Engineer: The target is an HPt (histidine-containing phosphotransfer) domain-containing protein from Caulobacteraceae.

Target sequence: MTDPLAPLKARFRLRAAEDLERLERLWTEEPDSADIRRTVHDLAGSAGIFGHPALGEAALAIDDRYASGGHPEQPQMDLLLQRLREAAG

Starting nanobody, numbered sequentially: EVQLVESGGGLVQPGGSLRLSCAASGRTSSISATGWFRQAPGQEREFVALIFRGSDYTDYSDSAKGRFTISRDNAKNTVYLQMNSLKPEDTGVYFCAAFVLRPSVTYYWGQGTQVTVSS

Folding the sequences together gives this model.
């Protein structure tokens, strides 16, 4: 049975590598950038369906932090980056 | 536990438009994403468009981008595909699919609606 999402999962691997590089730079150089929040929000919404539920959960935790008016904590970002490395694989 | 019914297909001339609807019932709150796929005779189903619950994130196949728009009405549990500038190669059966993330990723398919683009 052919996975109907297989082409999108292949594209997601490339997106994960791009997001990893972008977030590593932004977290170091511009930790308040709205692009961090947008990238995290999009990952929280999509990663689980593309076969990366742990990545989705890590992104959701940060997304929830932003929604409560906070800023991501270093351990949350470290976990997200690790999950992105795994997805980019 | 999720049922999907597609509607809106039909016969249309090249350059025309159609709007497809995918009405969901059952455990609709469990749906994480809804997509449209199409199948021409003798071919495998191919991805057309996807929309995620709770965000503006959408995705389109290269052939749909710029011509088709996916949208949703959460109050009606319905996802739409607006298809403009239709071409004969768009002919096929269009299926909607609902994707449920928890407890594991599960797919639910509708029965399909025929779209025929022909002069």
């Amino acid at each position: 049975m052919t996975d109907p999402l297989a082409p999108l999962k292949a594209r997601f691997r490339l997106r994960a590598a791009e997001d990893l590089e972008r977030l590593e730079r932004l977290w170091t150089e511009e930790p308040d950038s709205a692009d961090i929040r947008r990238t995290v929000h999009d990952l929280a919404g999509s990663a689980g369906i593309f076969g990366h539920p742990a990545l989705g959960e890590a992104a959701l935790a940060i997304d929830d932090r932003y929604a409560s008016g906070g800023h991501p904590e270093q351990p949350q970002m470290d976990l997200l980056l690790q999950r992105l490395r795994e997805a980019a694989g | 536990e999720v049922q999907l019914v597609e509607s809106g297909g039909g016969l249309v001339q090249p350059g025309g438009s159609l709007r497809l609807s995918c009405a969901a019932s059952g455990r609709t709150s469990s749906i994480s994403a809804t997509g449209w796929f199409r199948q021409a005779p003798g071919q495998e189903r191919e991805f057309v468009a996807l929309i995620f619950r709770g965000s503006d994130y959408t995705d389109y196949s290269d052939s749909a981008k710029g011509r088709f728009t996916i949208s949703r009405d959460n109050a009606k549990n319905t996802v739409y595909l607006q298809m403009n500038s239709l071409k004969p190669e768009d002919t096929g059966v269009y299926f909607c699919a609902a994707f449920v993330l928890r407890p594991s990723v599960t797919y639910y398919w509708g029965q399909g609606t025929q779209v025929t683009v022909s002069s």

Analyst: All structures and effects on binding here are computed, and none has been checked by experiment.

Engineer: The first trial makes S32->F, Y57->E and R102->E in the nanobody. S32 rests on target I49, Y57 hydrogen-bonds to target R15 and touches S46, and R102 forms a salt bridge with target E57. What happens?

Analyst: It ranks far lower, with no reliable binding pose. A glutamate at 102 could repel the former partner, but the three effects can't be separated.

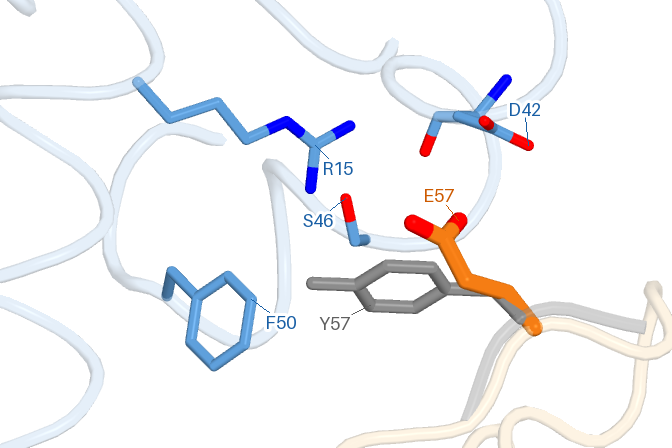
Y57->E overlaid on the earlier pose, with the old side chain gray, the new one orange, and target R15, D42, S46 and F50 blue. Dashes in these pictures mark polar contacts in a single prediction; the text counts only contacts that most of the models share.

Engineer: What about L50->K and S55->N in CDR2? The binder's L50 sits against target F50, and S55 grazes target H41.

Analyst: The pair comes out far behind in the prediction, and the complex can't be modeled with confidence. Burying a charged lysine against a phenyl ring is a plausible cost.

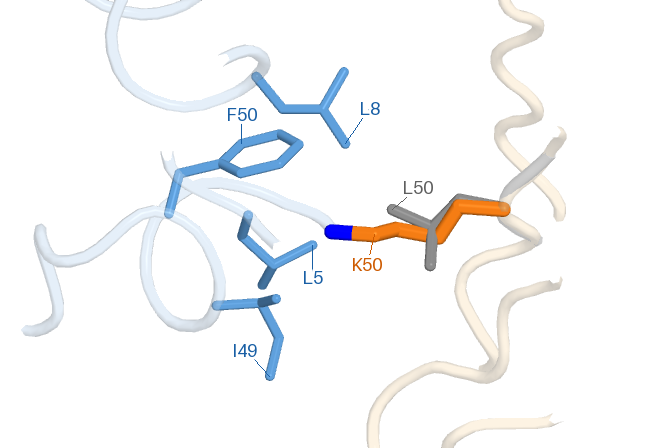
L50->K superimposed on the earlier pose, near target L5, L8, I49 and F50.

Engineer: Suppose we make F52->N and V100->I. F52 covers target G45, S46, I49 and F50, while V100 in CDR3 only brushes I49.

Analyst: That ranks lower, and its pose is uncertain. A small polar amide may be a poor cover for this largely nonpolar patch.

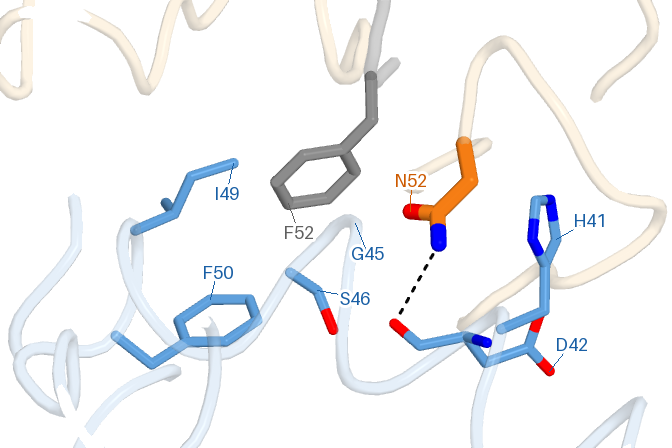
F52->N beside target G45, S46, I49 and F50.

Engineer: How do S55->R, Y57->Q and Y107->W fare? S55 skims target H41, Y57 meets R15 and S46, and Y107 lies on target P4.

Analyst: Together they are predicted to be deleterious. R55 hydrogen-bonds to H41, Q57 touches D42, and W107 lies on L5. The pose shifts, though, and the binder's F99 leaves L5, so the new contacts may not repay those given up.

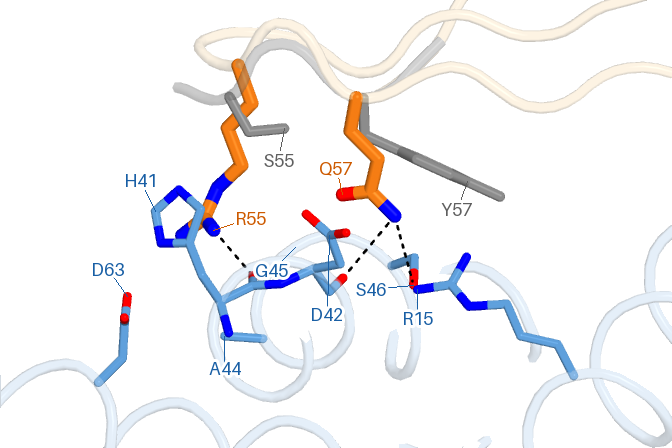
Y57->Q and S55->R among target R15, H41, D42 and S46.

Engineer: Take G54->R, S55->T and T106->I. The first two residues scarcely reach target H41, and T106 has no lasting contact.

Analyst: This ranks higher and becomes the working design, with all three substitutions kept. R54 makes a backbone hydrogen bond with H41, while T55 hydrogen-bonds to D42 and fits against G45. I106 stays off the target.

Elsewhere, binder L50 gains target L8, F99 gains P4, and Y57 trades S46 for D42, although R102 loses its salt bridge. Better anchoring of CDR2 probably helps, but no single substitution can take the credit.

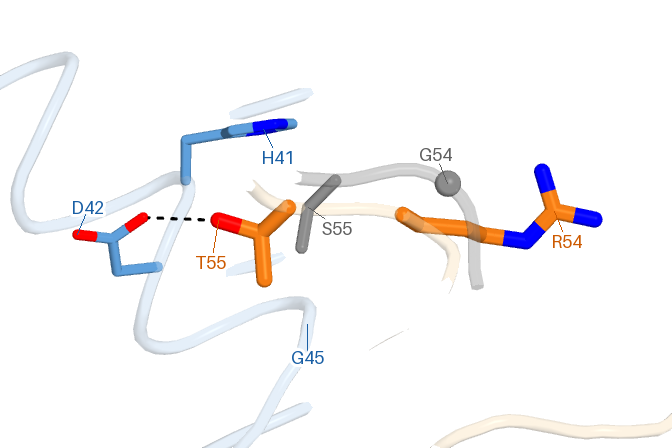
S55->T and G54->R next to target H41, D42 and G45.

Engineer: From that design, what do F99->M and L101->G do in CDR3? F99 contacts target P4 and L5, and L101 covers G48.

Analyst: The variant falls far behind in the prediction. M99 keeps only L5, G101 makes no steady contact, and the hydrogen bonds from binder positions 54 and 55 disappear. Removing nonpolar bulk from CDR3 seems to unsettle CDR2 as well.

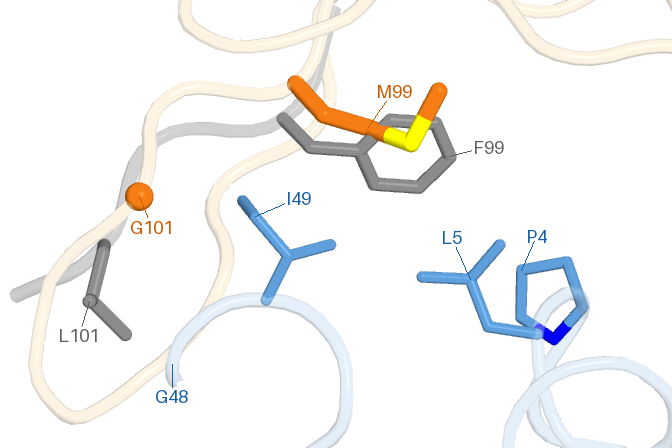
F99->M and L101->G with target P4, L5, G48 and I49.

Engineer: And L101->I with Y107->F? The leucine lies over target G48 and the tyrosine over P4.

Analyst: They rank below the working design. I101 touches both G48 and I49, and F107 stays on P4, while binder L50 loses L8. Such similar contacts don't clearly explain the drop.

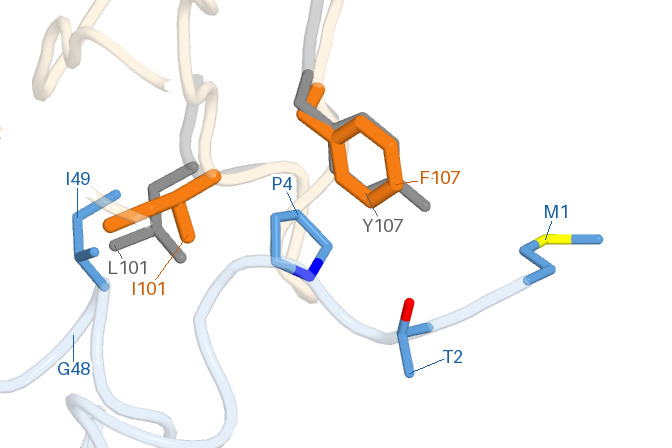
Y107->F and L101->I near target P4, G48 and I49.

Engineer: This trial makes L50->V and L101->V. Binder L50 spans target L8 and F50, and L101 sits on G48.

Analyst: The prediction puts it far behind. V50 retains L8 but misses F50, and V101 moves to I49. Binder S32 loses I49 and R54 loses its hydrogen bond, though D62 gains a salt bridge with target R11. Valine may be too short to fill leucine's space.

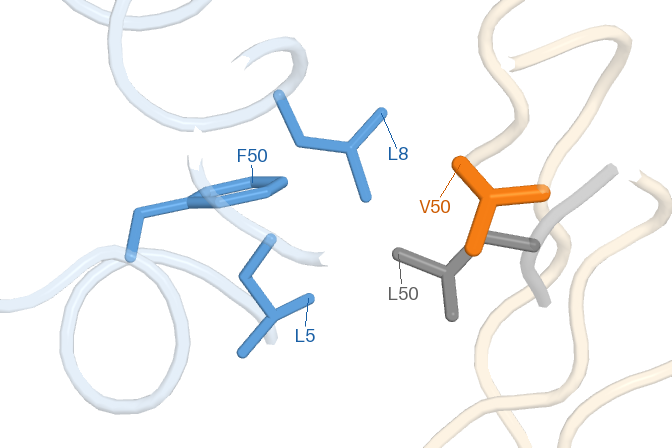
L50->V facing target L5, L8 and F50.

Engineer: Consider R54->G, T55->S and Y57->R. R54 has its backbone bond to target H41, T55 engages D42 and G45, and Y57 hydrogen-bonds to R15 while touching D42 and F50.

Analyst: The combination is predicted to be deleterious. G54 keeps the backbone bond, which needs no side chain, but S55 only grazes H41 and D42. R57 hydrogen-bonds to S46 and lies close to the like-charged R15, and binder D59 loses its salt bridge with R11. Undoing the earlier CDR2 substitutions may matter as much as that crowding of charges.

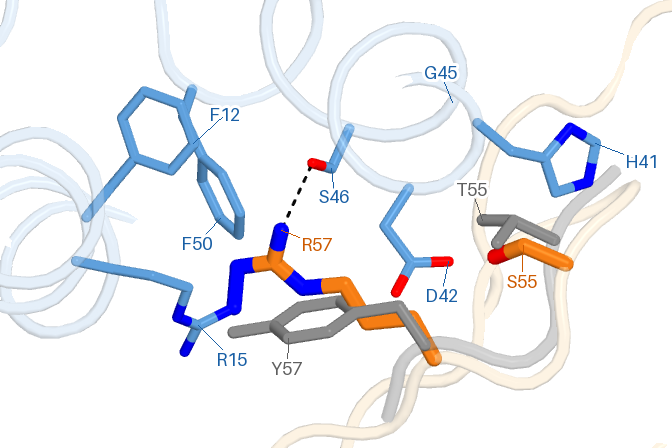
Y57->R and T55->S with target R15, H41, D42 and S46.

Engineer: Where do F52->L and F99->W land? F52 touches target S46, I49 and F50, and F99 rests on P4 and L5.

Analyst: They rank far lower. L52 contacts only G45 and S46, and W99 keeps L5 but exchanges P4 for I49. Binder V105 loses I49, and T55 loses G45. The larger ring at 99 may rearrange CDR3, though L52 could share the blame.

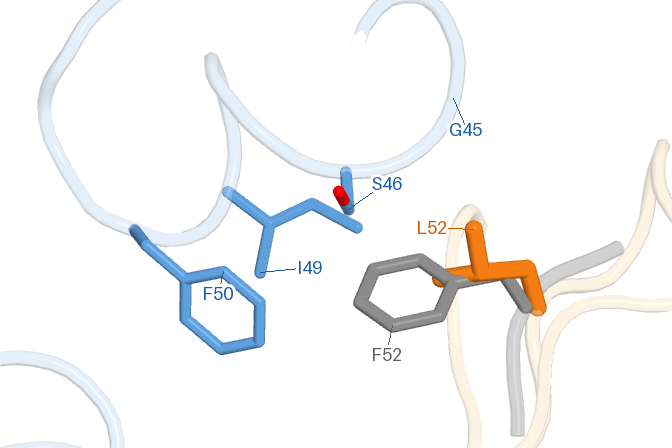
F52->L alongside target G45, S46, I49 and F50.

Engineer: What of F52->I with Y57->R? F52 lies on target S46, I49 and F50, and Y57 on R15, D42 and F50, with a hydrogen bond to R15.

Analyst: This pair comes out ahead in the prediction, and both enter the working design. I52 sits on G45, and R57 forms a salt bridge with D42 despite remaining near R15. T55 moves from G45 to H41, and the hydrogen bonds from 54 and 55 are lost.

The salt bridge may outweigh those losses. R57 lacked it in the earlier variant with G54, S55 and F52, so its value probably depends on its neighbors.

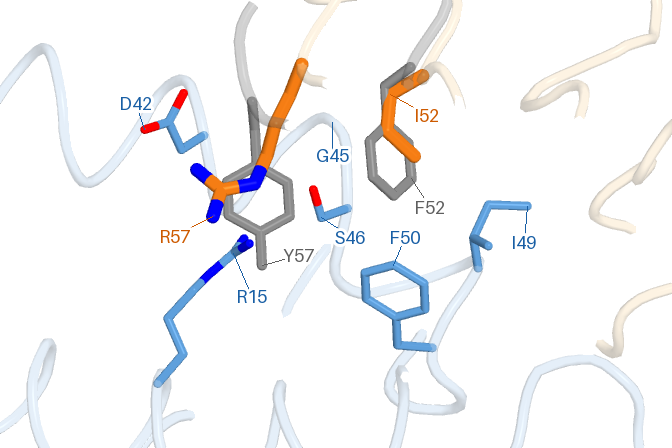
Y57->R and F52->I amid target R15, D42, G45 and F50.

Engineer: Building on that, try I52->F, T55->S and F99->I. At present I52 touches target G45, T55 touches H41, and F99 touches P4 and L5.

Analyst: It ranks far lower. F52 regains S46, I49 and F50, and the hydrogen bonds at 54 and 55 return. However, I99 leaves P4 and L5 for I49, which binder V105 loses. The restored CDR2 contacts may be unable to make up for the missing ring at 99.

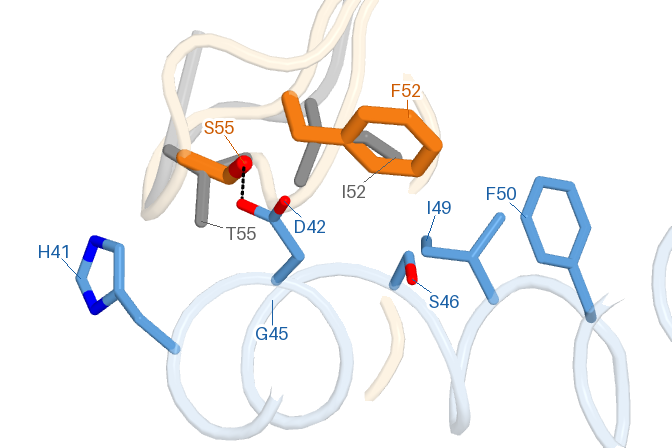
I52->F and T55->S with target H41, D42, S46, I49 and F50.

Engineer: How about S32->M, T55->S and F99->M? S32 in CDR1 meets target I49, T55 meets H41, and F99 covers P4 and L5.

Analyst: The set comes out behind in the prediction. M32 stays on I49, S55 hardly reaches H41 or D42, and M99 holds L5 alone. New contacts elsewhere, including a hydrogen bond from binder E44 to target T2, don't compensate. Losing P4 at position 99 is again a possible cause.

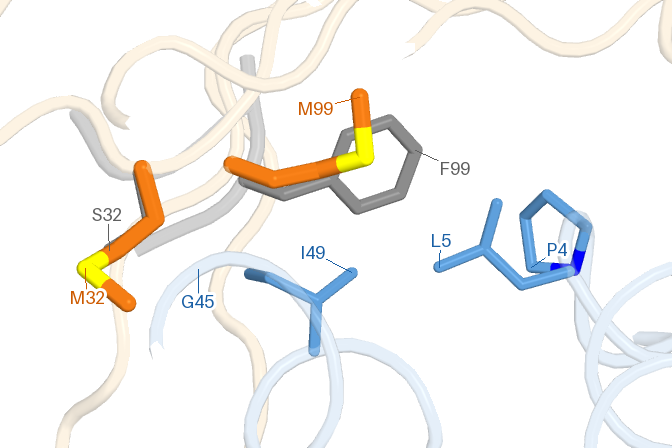
F99->M and S32->M near target P4, L5 and I49.

Engineer: Now take L50->G, L101->S and Y107->A. Binder L50 contacts target L8 and F50, L101 contacts G48, and Y107 contacts P4.

Analyst: These are predicted to be strongly deleterious, and no dependable pose emerges. Shrinking three large side chains at once likely removes too much of the nonpolar contact surface.

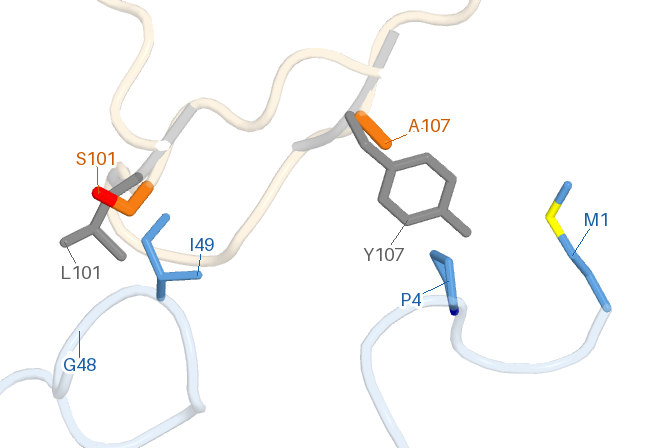
L101->S and Y107->A laid over the earlier pose, with target P4, G48 and I49.

Engineer: What follows from S32->N, L50->P and D59->N? S32 rests on target I49, binder L50 on L8 and F50, and D59 on L8.

Analyst: The variant ranks far lower and has no trustworthy pose. Proline could distort the strand leading into CDR2, and N59 removes a negative charge near target R11, but neither effect is isolated.

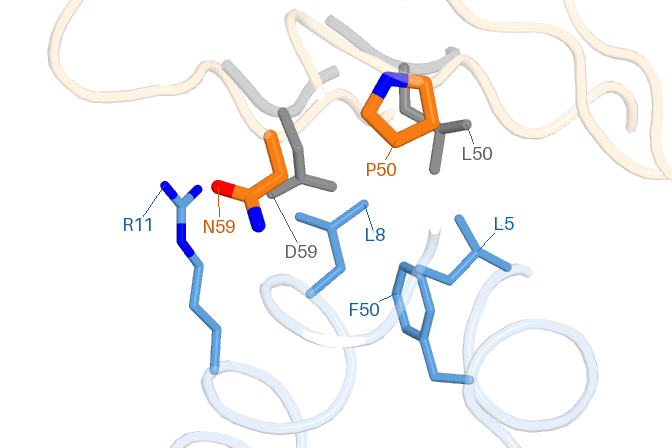
D59->N and L50->P placed on the earlier pose, near target L8, R11 and F50.

Engineer: And L50->Y with Y107->F? The binder's leucine lies against target L8 and F50, and its tyrosine against P4.

Analyst: They come out far behind in the prediction. Y50 keeps both partners, F107 adds L5, and R102 recovers its salt bridge with target E57. Yet binder D59 loses L8, F99 slips from P4 toward I49, and V105 loses I49. The bulkier tyrosine may displace its neighbors, although F107 also appeared in an earlier lower-ranking variant.

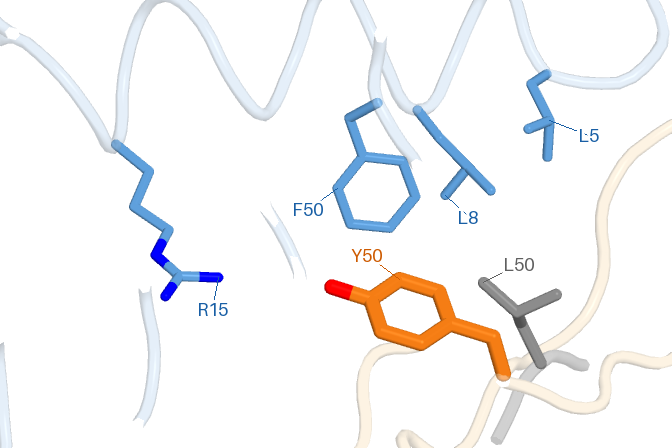
L50->Y beside target L5, L8, R15 and F50.

Engineer: Which design is best overall?

Analyst: The working design with F52->I, G54->R, S55->T, Y57->R and T106->I. It ranks far higher than the start, and its interface is predicted with confidence.

Final sequence: EVQLVESGGGLVQPGGSLRLSCAASGRTSSISATGWFRQAPGQEREFVALIIRRTDRTDYSDSAKGRFTISRDNAKNTVYLQMNSLKPEDTGVYFCAAFVLRPSVIYYWGQGTQVTVSS

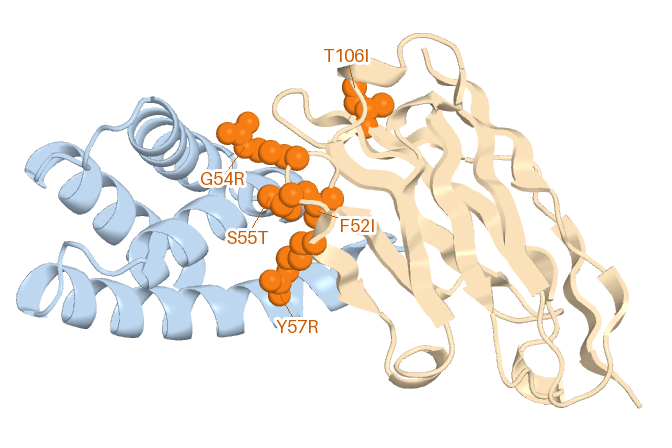
The whole final complex, with the target pale blue, the binder pale orange, and side chains that differ from the start as orange spheres.

Engineer: What does this target want from a binder?

Analyst: The predictions favor close nonpolar cover of target P4, L5, L8, G48, I49 and F50. The binder's F99 lies on P4 and L5, and F37, Y107 and W109 join it around P4. L50 spans L8 and F50, with F47 also on L8. L101 covers G48, while S32, A33 and V105 surround I49.

They also favor positive charge in CDR2 where it can reach the target's aspartates. In the final model, R54 forms salt bridges with D63 and D64, and R57 forms one with D42. Nearby, the β-branched I52 and T55 fit against G45 and H41.

The predictions argue against replacing the binder's L50, F99, L101 or Y107, since every variant doing so ranks lower, even with similar side chains. They also discourage returning to serine at 55, or placing arginine beside target R15 without an acidic partner. All the substitutions come in groups, so these preferences are inferences about combinations.